# Mutating a nanobody against 6-pyruvoyl tetrahydrobiopterin synthase

Target, 6-pyruvoyl tetrahydrobiopterin synthase from Astigmata: MSTIKPLIYLTRIEKFSSAHRLFNQHYNDERKNVDTFGKCTNIHGHNYTLEVTIKGPVNERTGMVMNIVDLKKIIEDNVLNLLDHKYIDKDVEYFFDNGQSPVISTSENICIFIWQQIVKHLPNTVKLHCIKLHETDKNKVKYYGESV

Starting nanobody, numbered sequentially along the chain: QVQLVESGGGVVQPGRSLRLSCAASGSIDDNFILGWYRQAPGKQRELVASITVFVSLTNYADSVKGRFTISRDNSKNTMYLQMNSLKPEDTAVYYCYAFRYSTRAGRKSKAESYWGQGTQVTVSS

In silico complex, binder last:
Amino acid sequence: MSTIKPLIYLTRIEKFSSAHRLFNQHYNDERKNVDTFGKCTNIHGHNYTLEVTIKGPVNERTGMVMNIVDLKKIIEDNVLNLLDHKYIDKDVEYFFDNGQSPVISTSENICIFIWQQIVKHLPNTVKLHCIKLHETDKNKVKYYGESV
Amino acid sequence: QVQLVESGGGVVQPGRSLRLSCAASGSIDDNFILGWYRQAPGKQRELVASITVFVSLTNYADSVKGRFTISRDNSKNTMYLQMNSLKPEDTAVYYCYAFRYSTRAGRKSKAESYWGQGTQVTVSS
Repeated sequence: MSTIKPLIYLTRIEKFSSAHRLFNQHYNDERKNVDTFGKCTNIHGHNYTLEVTIKGPVNERTGMVMNIVDLKKIIEDNVLNLLDHKYIDKDVEYFFDNGQSPVISTSENICIFIWQQIVKHLPNTVKLHCIKLHETDKNKVKYYGESV
Repeated sequence: QVQLVESGGGVVQPGRSLRLSCAASGSIDDNFILGWYRQAPGKQRELVASITVFVSLTNYADSVKGRFTISRDNSKNTMYLQMNSLKPEDTAVYYCYAFRYSTRAGRKSKAESYWGQGTQVTVSS
């Protein structure tokens, strides 16, 4: 008998552009935020590159780990439509609710949010392996769903 | 339909500790962020601490970092705020807060925010 199946890692790459700012989530006057964060309190944008890596066996009938069109749709519906061309700290409830920022919109926290948005929608035949988010071509963050 | 009930408030001297509890009834899924707000007299409510349900990612107001700790007991549907080294400036009504954020693009009802009734914390000599 043979039960050995190759394990394949599949990466889908997408791009999006979002604006954000660093903002003290304490309710305080606008002057204190400017004094504390300076330029970072101004809205600024990034052109993000998102890499979604899944892993799983090759399906014998299709020759695929997962249909890439289905993966594309999961990413579009649950990530890109929420973040692309958005001001994250106003338009995305995870990062802004009731006049406050319960989660600060760092690339690390955006990466964790993207993991959460994708992992629940994958078929049980694959696993989410890694979310990699490039803030610039020199700065990137990876999340493997792990905790210390 | 989530209901939140706070407990644990009181009057304490500066430098002492209190632990607030927030019992939730109803369904809390992974798309929630939980937290504590406070409101001092004549001021607006401010977020003190938050915790995400999915991975327990915490965030704190600068004025309470290192002194306050938010935590959850998943088995009891209960959230806590441990408040150490209390200062007179911490005097306020403390509110338990939960909200369910949208997971898809488009309008989502703001009615998925839930508040407790508040519990008074007074720090004075």

All structures and outcomes below were predicted by computer, and no binding was measured.

## Mutant 1: Tyr97Lys

With Tyr97Lys in CDR3, binding was expected to increase relative to the starting design. The tyrosine had hydrogen-bonded to target Asp97, whereas the lysine only brushed target Gly99 and Gln100. Binder Asp30, Val55 and Thr103 gained packing against target Lys120, Ile112 and Gln117, respectively. Meanwhile, binder Tyr37 and Leu47 left target Gln100, and binder Ser50 lost its hydrogen bond to the backbone of target Pro102.

The lysine formed no salt bridge, so the benefit may have come from the binder settling differently. Tyr97Lys was carried forward.

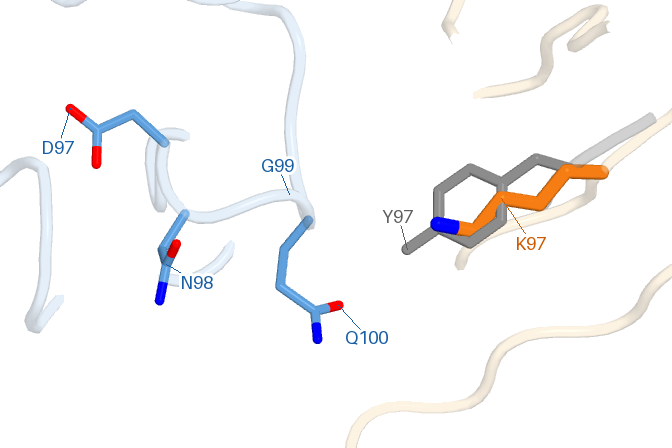
Tyr97Lys near target Asp97, Asn98, Gly99 and Gln100, with the old side chain gray, the new one orange and target residues blue. These views use one predicted model apiece and draw its polar contacts as dashes; the description keeps to bonds found in a majority of the models.

## Mutant 2: Ser50Met, Val55Asp and Tyr101Asp

This triple mutant was predicted to bind far less avidly than the best design so far. In CDR2, Ser50 had rested against target Pro102 and Val55 against target Ile112. In CDR3, Tyr101 had lain against target Glu93 and Tyr94 and hydrogen-bonded to Gln116.

The mutant could not be placed reliably, so its contacts were unknown. Aspartates beside a hydrophobic isoleucine and an acidic glutamate were plausible liabilities, but no one mutation could be blamed. All three were dropped.

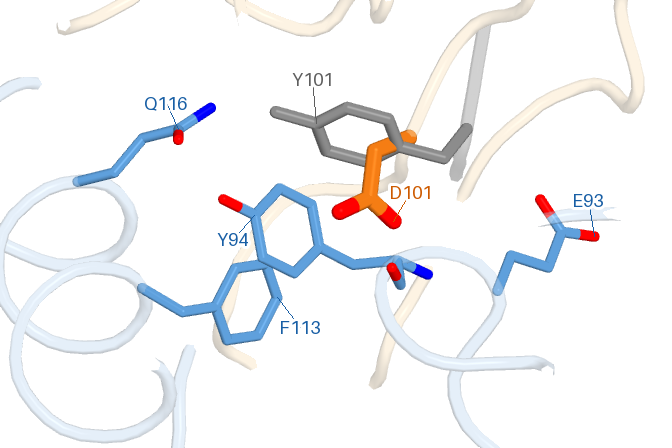
Tyr101Asp, laid onto the earlier design's pose, with target Glu93, Tyr94, Phe113 and Gln116.

## Mutant 3: Phe54Thr, Val55Ile and Thr103Ala

The computed verdict on these three mutations was much weaker binding. Phe54 in CDR2 had covered target Trp115, Gln116 and Val119 on a helix, whereas threonine met Gln116 and Lys120. Its neighbor, now Ile55, moved from target Ile112 to Gln116 and Tyr143. Ala103 in CDR3 kept the backbone hydrogen bond to target Gln117 but lost the threonine's packing.

Binder Tyr101 also lost its hydrogen bond to target Gln116. New bonds from binder Thr52 to target Gln116, and from binder Lys97 and Ser113 to target Gln100, apparently could not compensate. Poorer hydrophobic fit was a possible cause, though the mutations' effects could not be separated. None was kept.

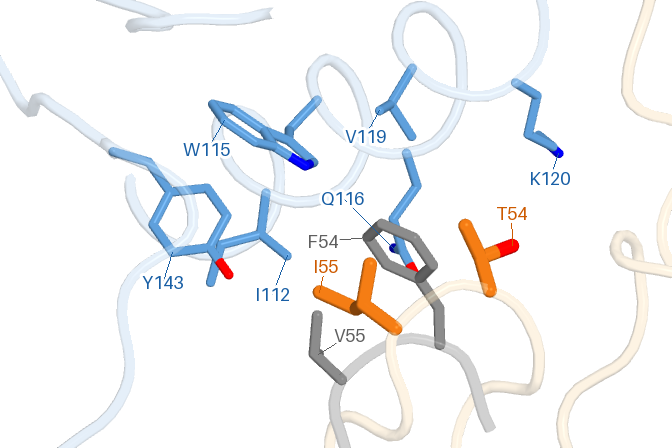
Phe54Thr and Val55Ile with target Ile112, Trp115, Gln116, Val119, Lys120 and Tyr143.

## Mutant 4: Ser113Asn

Ser113Asn in CDR3 was predicted to enhance affinity. Serine had made only glancing contact with Gln100 in a target loop, while asparagine hydrogen-bonded to it. The longer side chain, whose amide can both donate and accept hydrogen bonds, probably reached this partner more easily. The mutation joined Tyr97Lys in the best design so far.

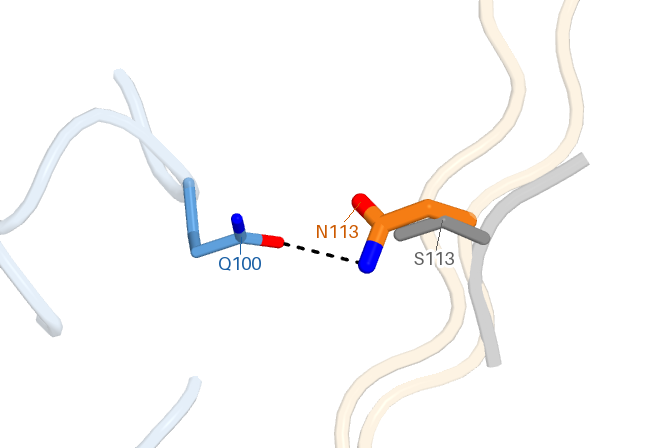
Ser113Asn beside target Gln100.

## Mutant 5: Ser109Gly

With Ser109Gly in CDR3, binding was expected to stay about level with the best design so far. Both residues only grazed target Glu93, suggesting that the serine hydroxyl contributed little. Binder Phe99 lost its packing against that glutamate at no evident cost. Ser109 was retained.

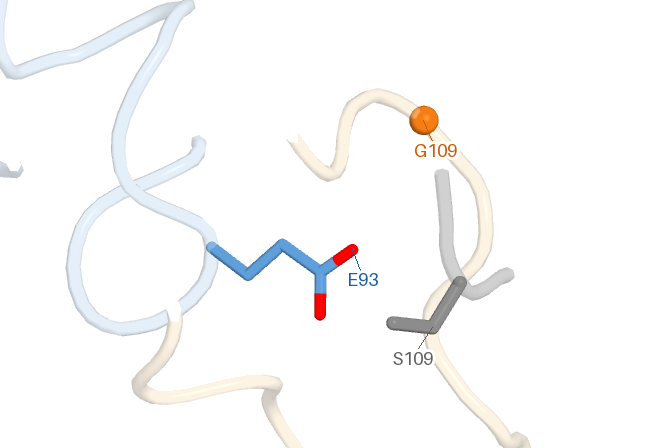
Ser109Gly near target Glu93, with the old binder laid onto the new pose.

## Mutant 6: Tyr101Val

The Tyr101Val mutant was predicted to bind much less avidly than the best design so far. Valine still lay against target Glu93 and Tyr94 but could not reproduce the tyrosine's hydrogen bond to Gln116. Binder Asn31 also lost its bond to target Gln116, and binder Phe99 left target Gln100 and Ser101.

Binder Tyr37, Ser50 and Leu57 gained contacts, without rescuing the design. This CDR3 position seemed to need the tyrosine's reach and polar tip as well as its packing, so Tyr101 stayed.

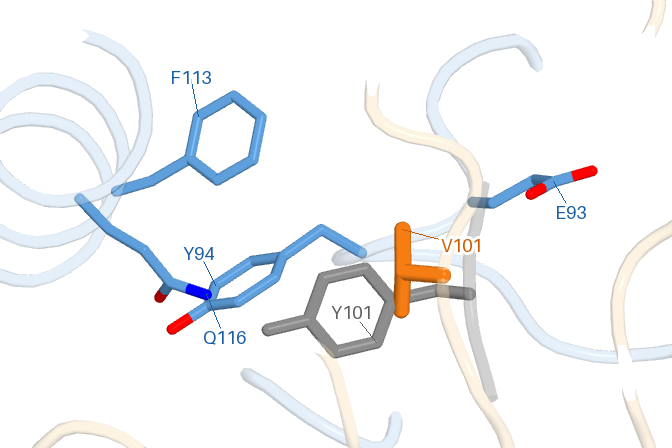
Tyr101Val with target Glu93, Tyr94, Phe113 and Gln116.

## Mutant 7: Ser102Glu

For Ser102Glu in CDR3, the modelled verdict was sharply worsened binding. The serine's backbone hydrogen bond to target Glu93 survived, and the glutamate added packing against target Leu82 and Glu93. However, it also put its negative charge close to that of Glu93, and repulsion probably outweighed the added contact.

Binder Phe99 withdrew from target Gln100 and Ser101, and binder Thr103 lost packing against target Gln117, although binder Arg45, Leu47 and Ser50 gained hydrogen bonds. The mutation was discarded.

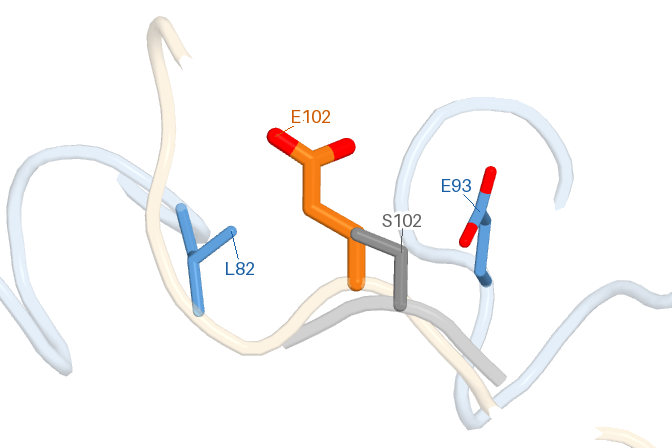
Ser102Glu with target Leu82 and Glu93.

## Mutant 8: Arg107Lys

Arg107Lys in CDR3 was computed to be roughly neutral for affinity. Neither side chain made lasting contact with the target, and the exchange preserved the positive charge, so there was presumably little to gain or lose. Arg107 remained.

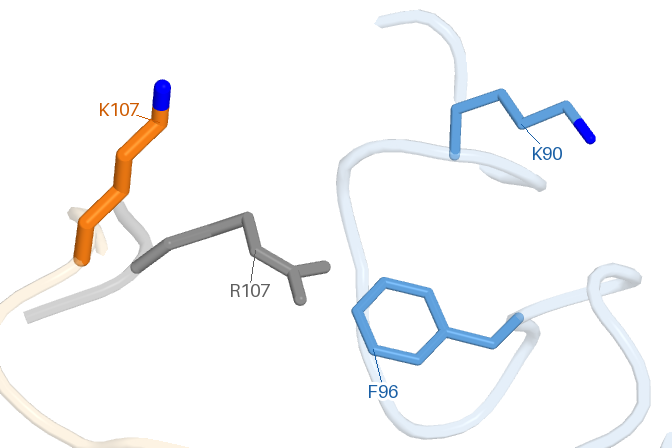
Arg107Lys with target Lys90 and Phe96.

## Mutant 9: Arg104Glu

With Arg104Glu in CDR3, binding was expected to decrease relative to the best design so far. Both residues only skimmed target Leu82, but binder Asp30 lost its backbone hydrogen bond to target Gln116. The local contacts did not explain the decline, though reversing a charge on the loop that faced target Glu93 may have been unfavorable. The mutation was not kept.

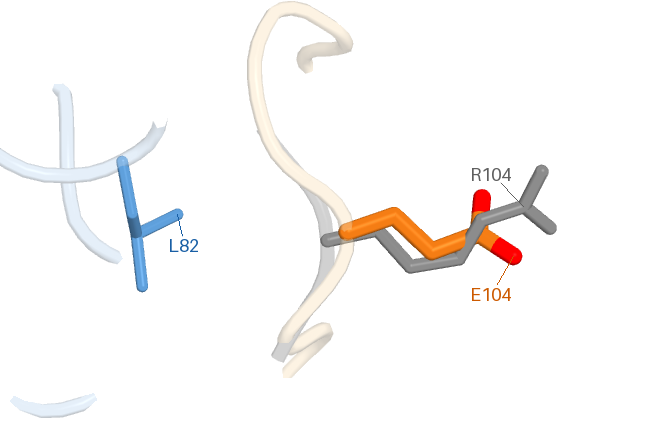
Arg104Glu beside target Leu82.

## Mutant 10: Asp30His, Asn31Gln and Phe99Gly

This combination was predicted to bind far less avidly than the best design so far. In CDR1, Asp30 had made a backbone hydrogen bond to target Gln116, which His30 hardly reached. Asn31 had hydrogen-bonded to target Gln116 and Lys120, while the longer Gln31 held no consistent contact.

In CDR3, glycine replaced none of Phe99's packing against target Glu93, Gln100 and Ser101. Binder Tyr101 also lost its bond to target Gln116. With polar and aromatic contacts disappearing together, the cost could not be assigned to one mutation, and all were dropped.

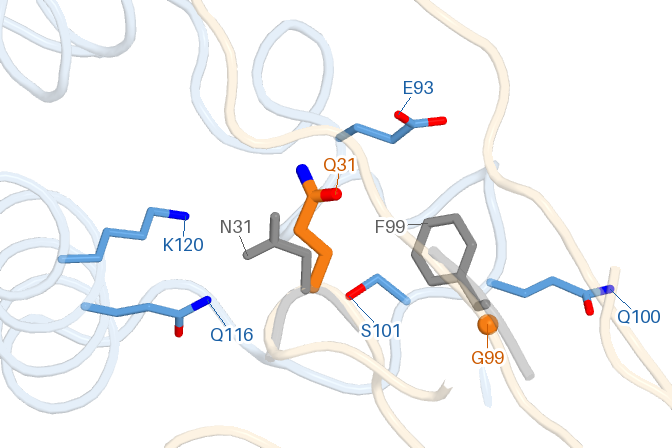
Phe99Gly and Asn31Gln with target Glu93, Gln100, Ser101, Gln116 and Lys120.

## Mutant 11: Ala111Glu

The predicted verdict on Ala111Glu in CDR3 was greatly weakened binding. Alanine had lightly touched target Glu93, whereas glutamate found no stable partner, plausibly because the two acids repelled each other.

Binder Leu47, Val55 and Phe99 lost packing against target His26, Ile112 and Gln100, respectively. New contacts at binder Leu47, Ser50 and Leu57 suggested a shifted fit. The mutation was set aside.

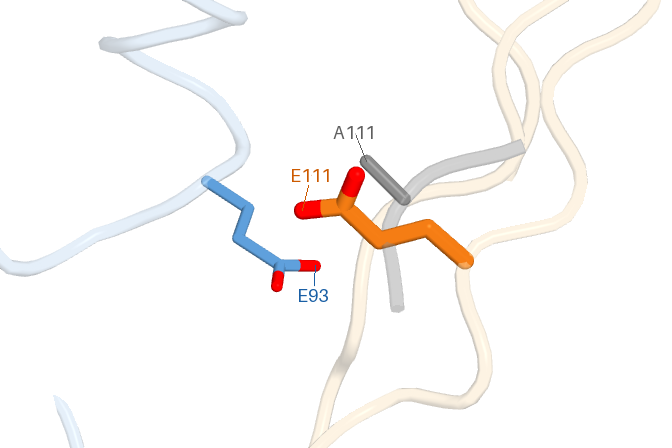
Ala111Glu near target Glu93.

## Mutant 12: Phe54Leu

Phe54Leu in CDR2 was predicted to reduce affinity. Phenylalanine had spanned target Trp115, Gln116 and Val119, but leucine met Gln116 and Lys120 instead. Binder Val55 slid from target Ile112 to Gln116, and binder Asp30 and Asn31 lost their hydrogen bonds to that glutamine. Hydrophobicity alone seemed insufficient without the shape of the phenyl ring, so Phe54 stayed.

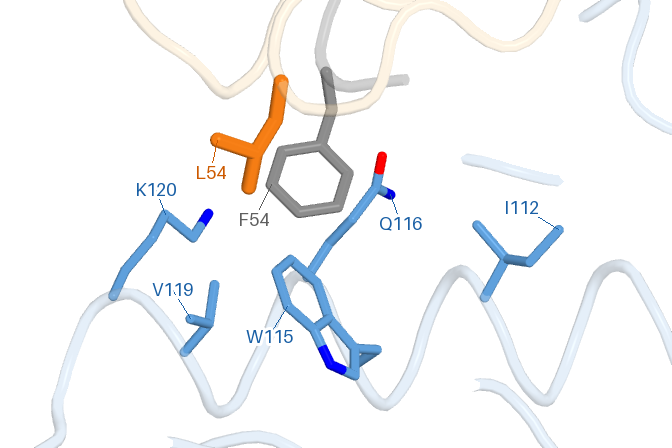
Phe54Leu with target Ile112, Trp115, Gln116, Val119 and Lys120.

## Mutant 13: Thr58Lys, Lys108Arg and Ala111Phe

With these three mutations, binding was expected to increase relative to the best design so far. Position 58 in CDR2 made no sustained target contact before or after. In CDR3, Lys108 had also lacked a partner, but arginine formed a salt bridge with target Glu93. Where Ala111 had just brushed that glutamate, phenylalanine settled against target Glu93, Phe96 and Gln100. Binder Phe99 gave up contact with target Ser101.

The charge pairing and the broader aromatic surface were both plausible contributors, but neither was tested alone. All three mutations were carried forward.

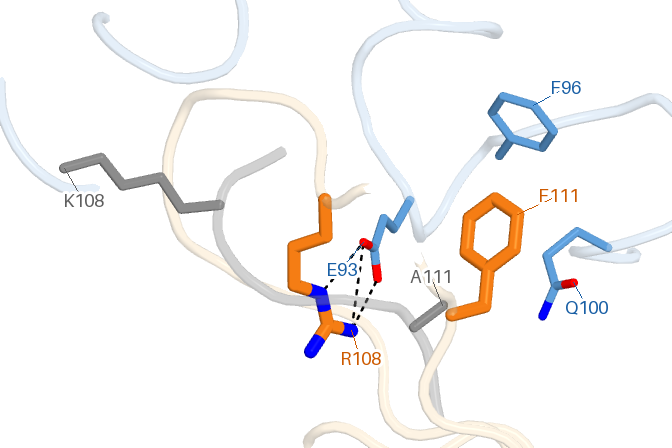
Ala111Phe and Lys108Arg with target Glu93, Phe96 and Gln100.

## Mutant 14: Phe54Trp

The Phe54Trp mutant was predicted to bind far less avidly than the best design so far. Tryptophan met the same target residues as phenylalanine, namely Trp115, Gln116 and Val119, so the contacts did not explain the drop. The larger ring may have fitted this CDR2 position awkwardly. It was not adopted.

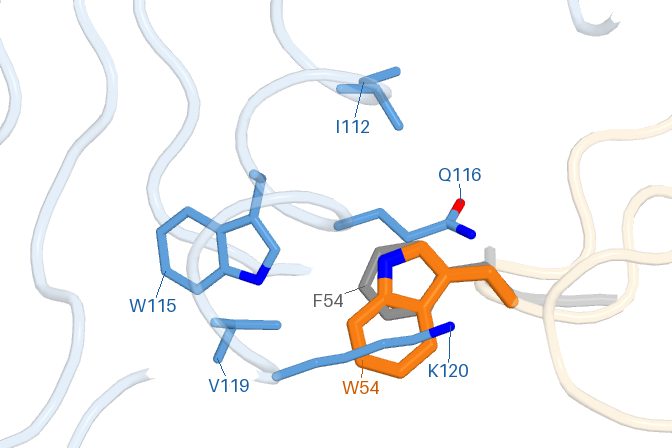
Phe54Trp with target Ile112, Trp115, Gln116, Val119 and Lys120.

## Mutant 15: Leu57Pro

For Leu57Pro in CDR2, the computed verdict was much poorer binding. Leucine had made only marginal contact with target Val103 and Asn109, yet the mutant yielded no trustworthy arrangement of the complex. Proline restricts the backbone and lacks an amide hydrogen, so it may have distorted the segment carrying binder Phe54 and Val55. Leu57 was retained.

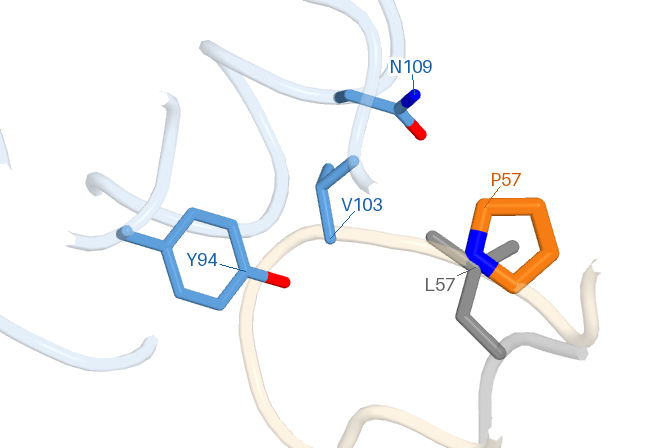
Leu57Pro, laid onto the earlier design's pose, with target Tyr94, Val103 and Asn109.

## Mutant 16: Phe54His

Phe54His in CDR2 was predicted to reduce affinity severely. Histidine abandoned target Trp115 and Val119, instead lying against and hydrogen-bonding to target Tyr94 and Gln116. Binder Ser50, Leu57 and Asn59 gained contacts, but binder Phe111 lost target Glu93 and Phe96, and binder Phe99 lost target Gln100. The smaller, polar ring probably suited the hydrophobic patch poorly, and the mutation was dropped.

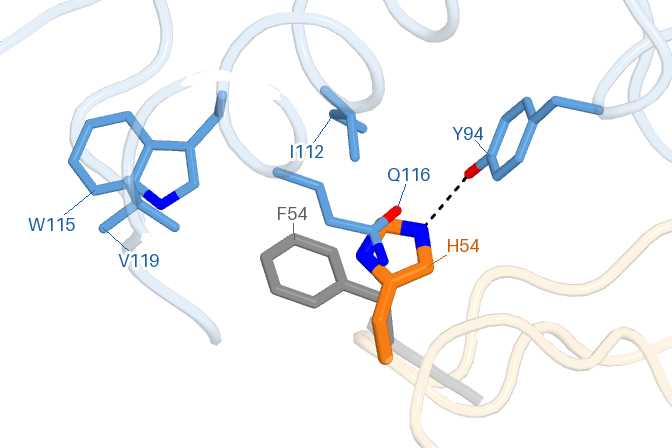
Phe54His with target Tyr94, Ile112, Trp115, Gln116 and Val119.

## The best design

Mutant 13 was the best overall, carrying Thr58Lys, Tyr97Lys, Lys108Arg, Ala111Phe and Ser113Asn. It was predicted to bind far better than the starting design, with a confidently modelled interface.

Final sequence: QVQLVESGGGVVQPGRSLRLSCAASGSIDDNFILGWYRQAPGKQRELVASITVFVSLKNYADSVKGRFTISRDNSKNTMYLQMNSLKPEDTAVYYCKAFRYSTRAGRRSKFENYWGQGTQVTVSS

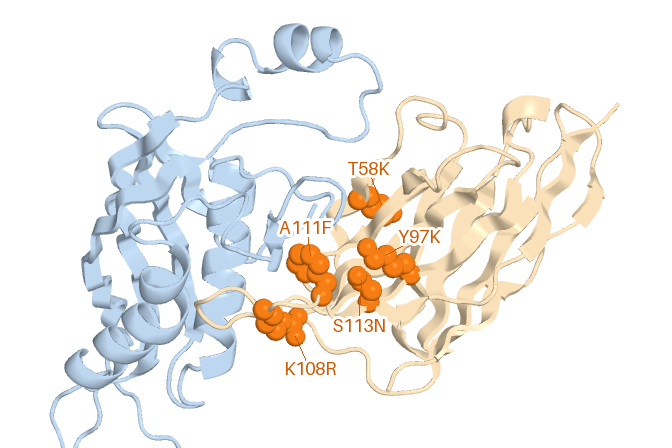
The whole final complex, with the target pale blue, the binder pale orange and side chains that differ from the start shown as orange spheres.

## What the predictions favored

At the target helix bearing Trp115, Gln116 and Val119, the predictions favored phenylalanine at binder position 54 over aliphatic, larger or more polar replacements, with binder Val55 against target Ile112. Binder Asn31, Tyr101 and the backbone of Asp30 hydrogen-bonded to target Gln116, and every mutant that lost any of these bonds fared worse.

Around target Glu93, Tyr94, Phe96 and Gln100, the favored binder offered aromatic side chains at 99, 101 and 111, a small neutral serine at 102, arginine at 108 for the salt bridge and asparagine at 113 for a hydrogen bond. Arg108 and Phe111 were supported only as part of a combination. Lysine was preferred to tyrosine at 97, while the modest changes at 107 and 109 mattered little.

The predictions argued against acidic side chains at binder positions 102, 104 and 111, proline at 57 and a smaller side chain at 101. New hydrogen bonds elsewhere did not make up for disturbing the contacts around target Glu93 and Gln116.